Substitutions in a minibinder against a Rhodobacterales pilus assembly protein

The target was a pilus assembly protein from Rhodobacterales.

Target sequence: MSWLYLKHLLKSFRDDERGSFMVESVIAFPLLFWTVCATYEFFEVHRYKSVRIKATYTIADMLSREQAEVTETYIDNAKILFDEITNDAGQNQLRITIIRYDADDDDYDVAWSKLRGEGRMRVLRSRDTRDQHDKFPIMSDGEQVIVVESVSEYDSLFGLVFGDSINIDTRVFTSIRFAPQLCFEECTS

Starting binder sequence: PRRERIKKLQKELAKKKKKAQKIFTKRLSKAYRNGADKETIHELFVEMNRFMEKLEKLEKELLEAE

Co-folded model of the target and the binder:
């Protein structure tokens, strides 16, 4: 009687331990896999954006050094350079805009705006910059600032953290360093 | 024969533009990846723009001659 009862207890205890261990393993392994995939996706998105930020700054820096008028060819070549820096020929939009501050109206005008690439962005117009003081740097009356923006569509590999795809935006402001203004093709007098 | 000669030149110029754009883009990309400074990247980009603008001017002149 007591020998048989002891055997039953030992078998029951062993079965309970194996069952608890298997349940913990079945829950833990999917969570661990999800965590690894999510971590990879966060780093990949960060890398994707970081490369585009650097490309945006490169375009902005070149524009800030220009003394002659900007042409359609210049904008075309700027987009090509952006695509080469990011190693992605089909996913990028690039928008280059010159904003002027008018102290009399306390508002912003678009001197010109050019866009390259397929996507959700449109060229900026003066009506798009109206009453957006919090979105622009502090500017003097009549000052012009170069705004370089990009939008790129990141296609998520797993869709675990950000869904299937997200838009990655960059926006850089820079001053015109070596000329009083940066004209598109012809300066208006 | 003059019209056909102009069309052949237009085709050859378009090929030269595309080839030049590829060559300059490769040079710029290689310079950027090799860590060239901003001055070098800017000089290459200015050179590319000047060359491409000359080709576009020639292309316009050929179109007007037709």
């Amino acid at each position: 009687m007591s020998w048989l009862y002891l055997k039953h207890l030992l078998k029951s205890f062993r079965d309970d331990e194996r069952g608890s261990f298997m349940v913990e393993s079945v829950i833990a392994f999917p969570l661990l896999f999800w965590t690894v995939c999510a971590t990879y996706e966060f780093f990949e998105v960060h890398r994707y954006k970081s490369v585009r930020i650097k490309a945006t700054y490169t375009i902005a820096d070149m524009l800030s050094r220009e003394q002659a008028e900007v042409t359609e060819t210049y904008i075309d070549n700027a987009k090509i350079l952006f695509d080469e820096i990011t190693n992605d020929a089909g996913q990028n939009q690039l928008r280059i805009t010159i904003i002027r501050y008018d102290a009399d109206d306390d508002d912003y005008d678009v001197a010109w705006s050019k866009l390259r690439g397929e996507g959700r962005m449109r060229v900026l117009r003066s009506r798009d910059t109206r009453d957006q003081h919090d979105k622009f740097p502090i500017m003097s009356d009549g000052e012009q600032v170069i705004v370089v923006e990009s939008v790129s569509e990141y296609d998520s590999l797993f869709g675990l953290v950000f869904g299937d795809s997200i838009n990655i935006d960059t926006r850089v402001f820079t001053s015109i360093r070596f000329a009083p203004q940066l004209c598109f093709e012809e300066c208006t007098s | 024969p003059r019209r056909e000669r102009i069309k052949k030149l237009q085709k050859e110029l378009a090929k030269k533009k595309k080839k030049a754009q590829k060559i300059f883009t490769k040079r710029l990309s290689k310079a950027y990846r090799n860590g060239a400074d901003k001055e070098t990247i800017h000089e290459l980009f200015v050179e590319m723009n000047r060359f491409m603008e000359k080709l576009e001017k020639l292309e316009k002149e050929l179109l007007e001659a037709e």

All structures and changes in binding described here came from computational prediction for each variant, and none was measured.

Round 1 introduced M52V in the binder's second helix and was predicted to boost binding. Met52 had only grazed target Thr73 and Asn77, whereas Val52 rested against Thr73, suggesting that a compact, branched side chain fitted better. Elsewhere, binder Gln21 and Arg33 gained hydrogen bonds to target Asn77 and the Glu84 backbone, respectively, and binder Lys38 met target Asp61, while binder Glu39 lost its salt bridge to target Arg65. This variant became the baseline.

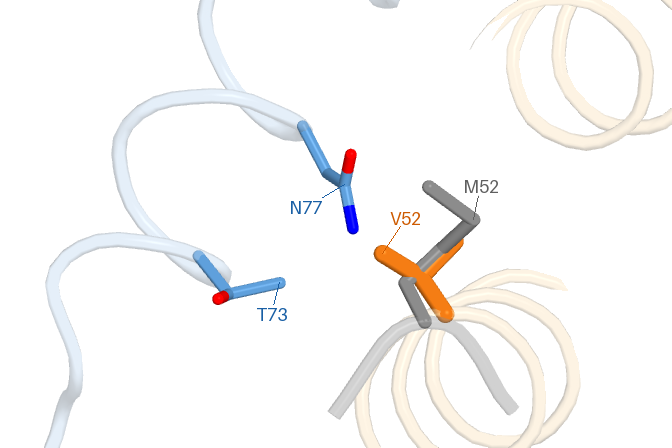
M52V beside target Thr73 and Asn77, with the old side chain in gray, the new one in orange and target residues in blue. Throughout, dashed lines are the polar contacts of just the one model drawn; some don't hold up in repeat predictions, and the text doesn't count them.

In round 2, K38V, also in the second helix, left predicted binding about the same. Valine kept the contact with target Asp61 and added one with target Arg65, so the lysine's positive charge appeared dispensable. The baseline kept Lys38.

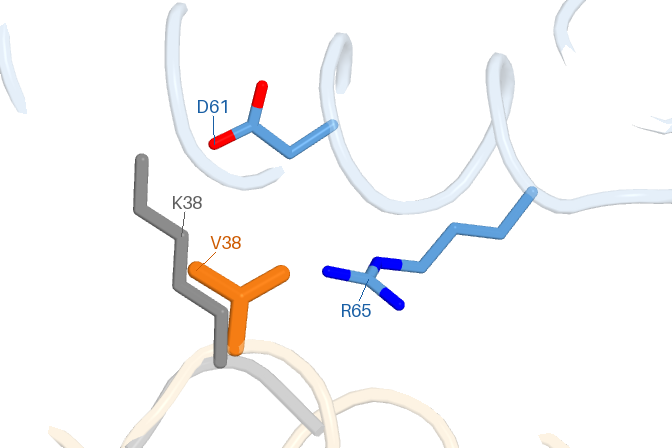
K38V with target Asp61 and Arg65.

Round 3 tested K38R, and the predicted effect was negative. Arg38 formed a salt bridge with target Asp61, and binder Glu39 regained its bridge to target Arg65. However, the new arginine also lay close to target Arg65 and Arg177, and repulsion between these like charges may have outweighed the gains. The substitution was dropped.

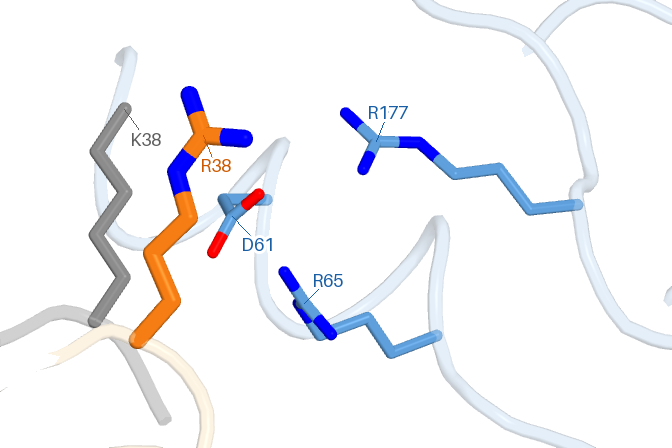
K38R with target Asp61, Arg65 and Arg177.

Round 4 combined L28A/Y32F in the first helix, a pair expected to help binding. Ala28 gave up most of the leucine's contact with target Leu81, which binder Thr25 now reached. Tyr32 had lain against target Thr58 and Ile85, whereas Phe32 lay against Lys54 and Ile85. A ring without a hydroxyl may better suit isoleucine and the hydrocarbon portion of lysine, although this round could not separate the two substitutions. Both entered the baseline.

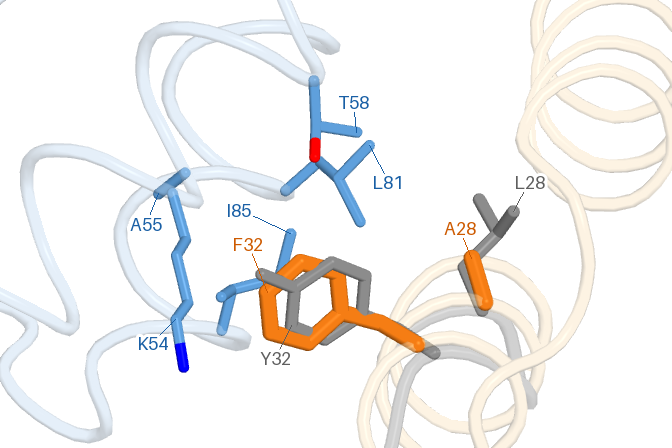
L28A/Y32F with target Lys54, Thr58, Leu81 and Ile85.

F32S, in round 5, was predicted to diminish binding sharply. Ser32 still touched target Ile85 and made a backbone hydrogen bond with target Lys54, but the ring's packing against that lysine was gone. A small polar residue probably could not replace so much nonpolar surface, and Phe32 stayed.

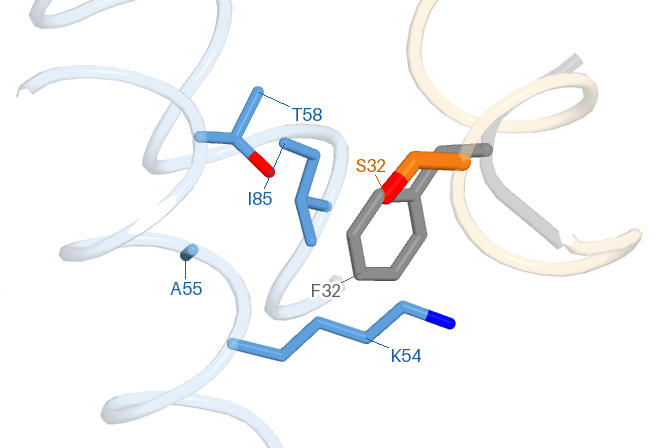
F32S with target Lys54, Ala55, Thr58 and Ile85.

Round 6 made H42V/E53R in the second helix, with a strongly negative predicted effect. In the baseline, His42 sat against target Met62 and Arg65 and hydrogen-bonded to Glu66, while binder Glu53 hydrogen-bonded to target Thr71 and touched Thr73. The variant could not be placed reliably on the target, so its contacts were unknown. Valine cannot make the histidine's side-chain hydrogen bond, and arginine reverses the charge at position 53; either could have contributed. Neither was kept.

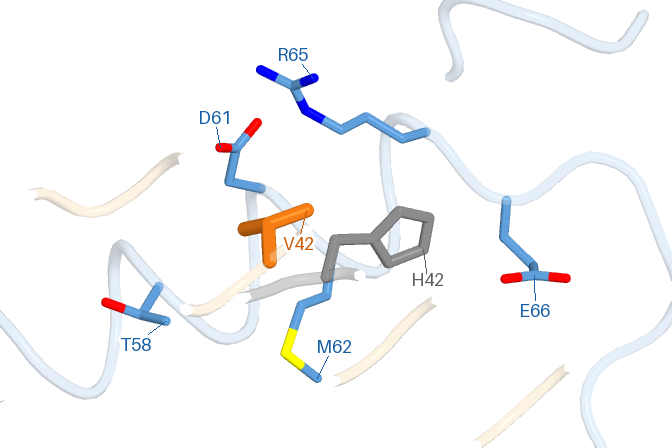
H42V with target Met62, Arg65 and Glu66.

In round 7, F45R was expected to hurt binding severely. Phe45, on the second helix, had occupied a pocket formed by target Met62, Tyr74, Asn77, Ala78 and Leu81. No trustworthy bound arrangement emerged with arginine, plausibly because burying a charge in this largely nonpolar site is costly. The baseline was unchanged.

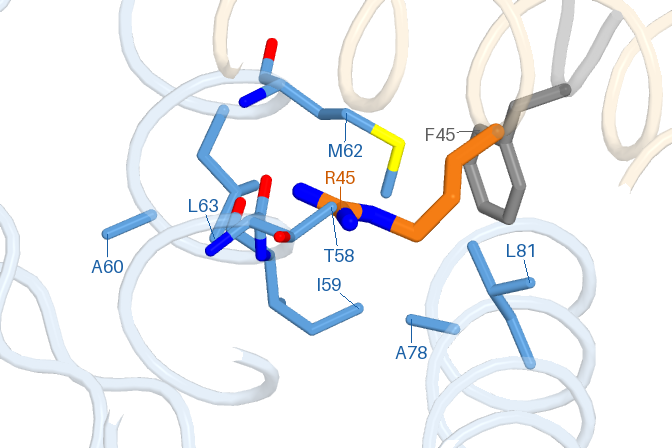
F45R laid onto the earlier design's pose, near target Met62, Ala78 and Leu81.

Round 8 retested K38R, now alongside Ala28 and Phe32, and the predicted effect was neutral. Arg38 simply leaned on target Asp61 as lysine had, with neither the salt bridge nor the close like charges of round 3. The effect of arginine therefore seemed to depend on the rest of the binder. It was not adopted.

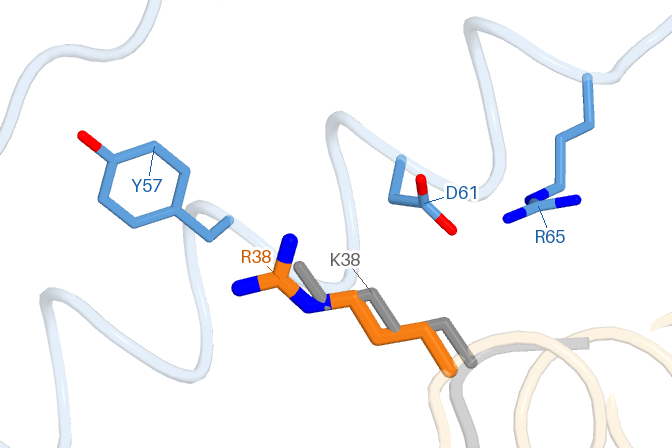
K38R with target Tyr57, Asp61 and Arg65.

Round 9 altered both helices with A28K/F45Y and was predicted to diminish binding greatly. Binder Ala28 had lain just within reach of target Leu81, which also lined the pocket holding binder Phe45. The pair thus brought a charge and a hydroxyl toward the same nonpolar patch, but the modelled complex was too uncertain to show how either behaved. Both were discarded.

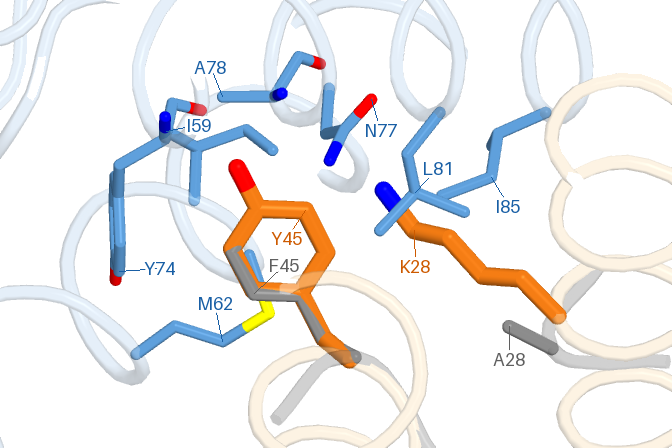
A28K/F45Y laid onto the earlier design's pose, near target Met62, Tyr74, Leu81 and Ile85.

For F45W, in round 10, the predicted effect was strongly negative. Trp45 touched the same pocket residues as phenylalanine and added a hydrogen bond to target Tyr74. However, binder His42 lost its hydrogen bond to target Glu66, and binder Thr25 and Lys38 lost contact with target Glu84 and Asp61, respectively. The larger ring may have fitted only by disturbing the surrounding interface. Phe45 was retained.

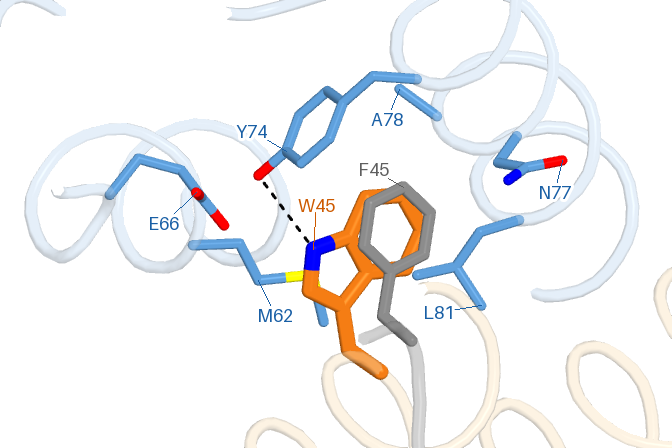
F45W with target Met62, Glu66, Tyr74 and Leu81.

Round 11 tested F45Y alone, which was expected to hurt binding badly. Tyr45 preserved the pocket contacts and hydrogen-bonded to the backbone of target Tyr74 and Ala78, so the contacts themselves did not explain the loss. Possibly the hydroxyl crowded the pocket, or the new bonds failed to repay the cost of removing it from water. The substitution was rejected, and its effect suggested that it could have accounted for round 9 by itself.

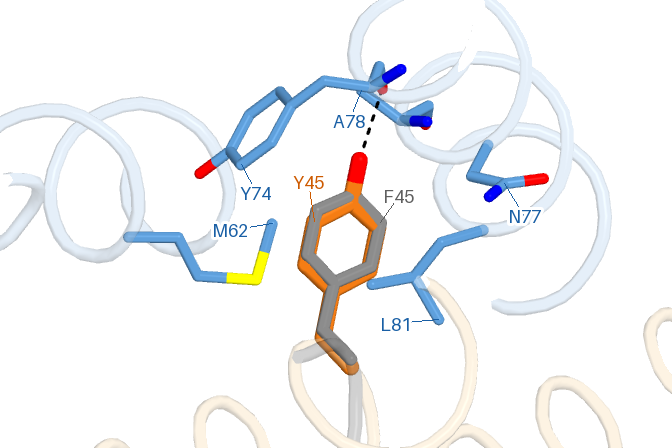
F45Y with target Met62, Tyr74, Asn77, Ala78 and Leu81.

In round 12, V52N was predicted to diminish binding by a wide margin. Asn52 still met target Thr73, but binder Lys26 lost its salt bridge to target Glu84, binder Lys38 left target Asp61, and binder His42 lost its hydrogen bond to target Glu66. A polar amide may be a poorer partner than valine for the threonine's methyl group, although the link to these distant losses was unclear. Val52 remained.

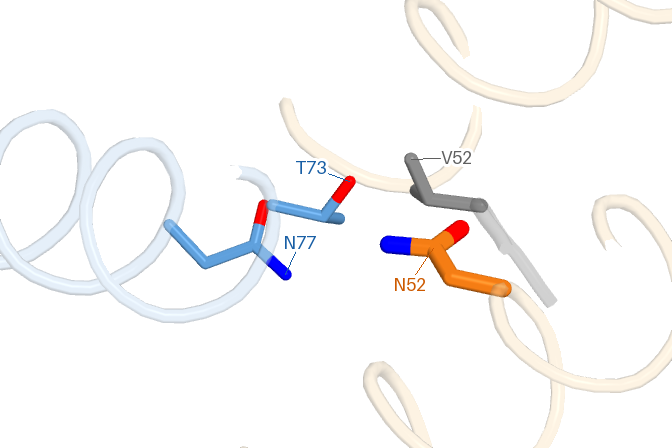
V52N with target Thr73 and Asn77.

Round 13 introduced K38Q, and the predicted effect was positive. Where lysine had touched only target Asp61, Gln38 also lay against Tyr57 and Thr58 and hydrogen-bonded to the latter. Binder Ile41 came into contact with target Thr58 as well. The neutral amide apparently supplied a hydrogen bond that valine could not, without bringing positive charge near the target's arginines. Gln38 joined the baseline.

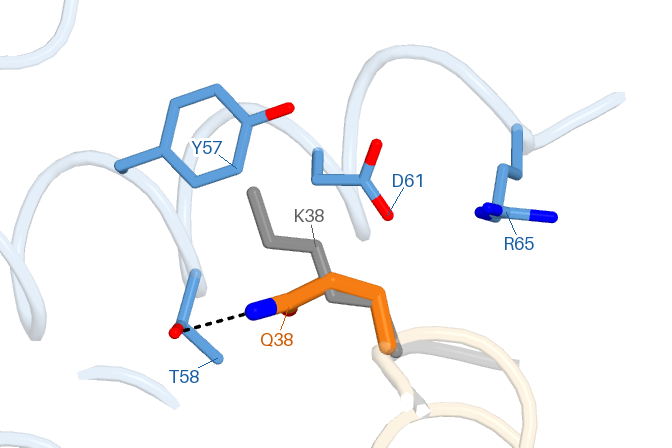
K38Q with target Tyr57, Thr58, Asp61 and Arg65.

Round 14 paired S29V/L63K and made little difference to predicted binding. In the first helix, Val29 stayed against target Glu84 and Ile85 without the serine's hydrogen bond to the Glu84 backbone, suggesting that this bond was not essential. Binder position 63, late in the second helix, had no consistent target contact with either side chain. The pair was not carried forward.

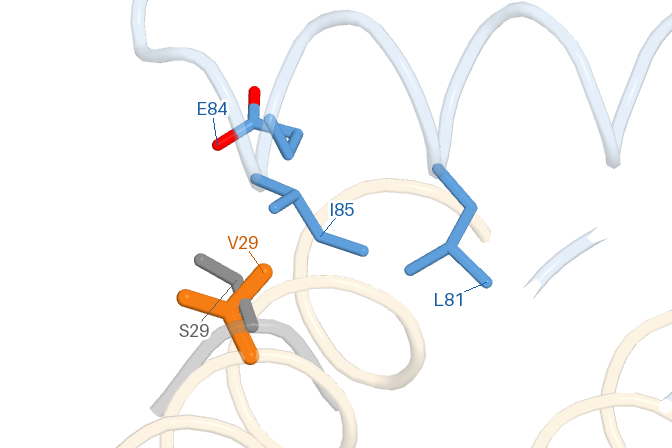
S29V with target Leu81, Glu84 and Ile85.

F32Y, in round 15, restored the starting tyrosine and was expected to hurt binding. Tyr32 kept its contact with target Ile85 but not Lys54, while binder Lys26, Ile41 and Glu53 lost packing against target Glu84, Thr58 and Thr73, respectively. This isolated the hydroxyl as unfavorable and supported a role for Y32F in round 4, although L28A was never tested alone. The baseline kept Phe32.

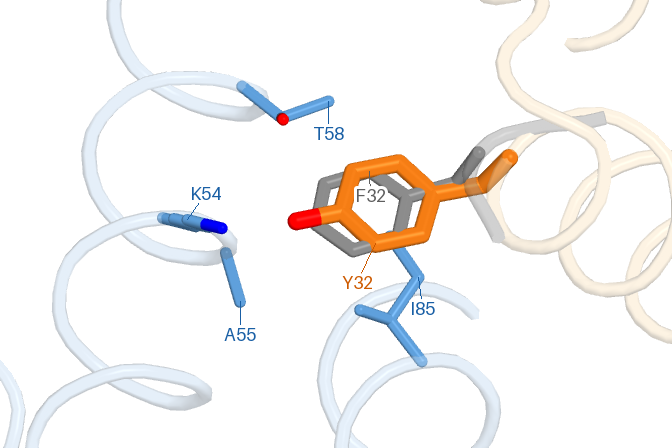
F32Y with target Lys54, Ala55, Thr58 and Ile85.

Round 16 replaced two second-helix glutamates through E53S/E56K and was predicted to diminish binding. Both had rested against target Thr73. The shorter Ser53 scarcely reached it, and Lys56 kept a hydrogen bond to it but lost the packing. Looser coverage of the threonine or the shift toward positive charge could have been responsible, and neither substitution could be singled out. Both were dropped.

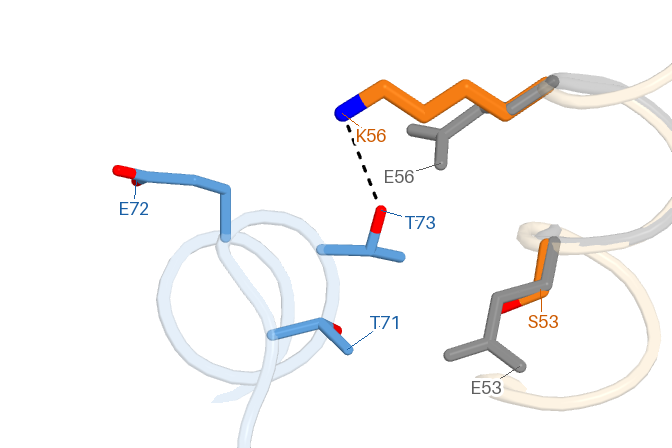
E53S/E56K with target Thr71, Glu72 and Thr73.

In round 17, A65L had essentially no predicted effect. Neither alanine nor leucine made lasting contact with the target from this position near the binder's C terminus, so the added nonpolar surface presumably had no partner. Ala65 was kept.

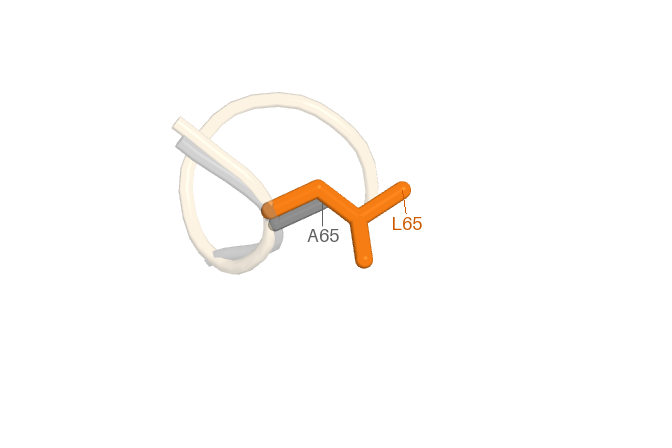
A65L, with no target residue close enough to be drawn.

The best design was the baseline set in round 13, carrying L28A/Y32F/K38Q/M52V. It was predicted to bind far better than the starting design, and its interface was modelled with confidence.

Final binder sequence: PRRERIKKLQKELAKKKKKAQKIFTKRASKAFRNGADQETIHELFVEMNRFVEKLEKLEKELLEAE

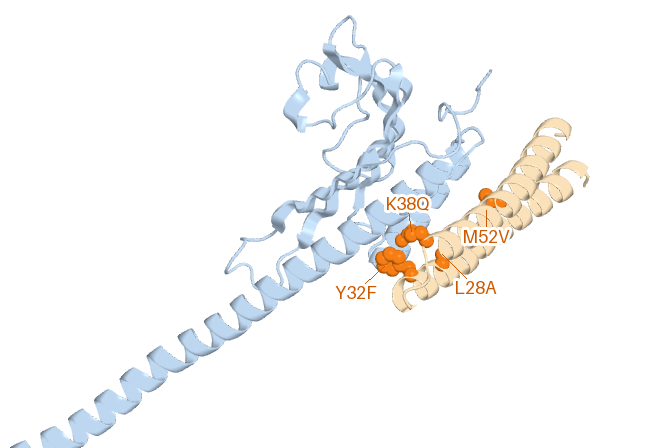
The final complex, with the target in pale blue, the binder in pale orange and side chains that differ from the start as orange spheres.

Overall, the predictions favored a binder anchored by two phenylalanines: Phe45 in the pocket of target Met62, Tyr74, Asn77, Ala78 and Leu81, and Phe32 against target Lys54 and Ile85. Around these, they favored a neutral, hydrogen-bonding glutamine at binder position 38, beside target Thr58, and a compact nonpolar valine at position 52, against target Thr73. They also supported keeping binder His42 near target Glu66, and binder Glu53 and Glu56 near target Thr73, although that evidence came only from paired substitutions. Binder Gln21, Thr25, Lys26, Ile41, Met48 and Asn49 made further contacts but were not varied.

The predictions argued against a charge, a hydroxyl or a larger ring at position 45, serine or tyrosine at 32, and asparagine at 52, while arginine at 38 was neutral at best. At the two aromatic anchors, added hydrogen bonds did not make up for the loss of phenylalanine.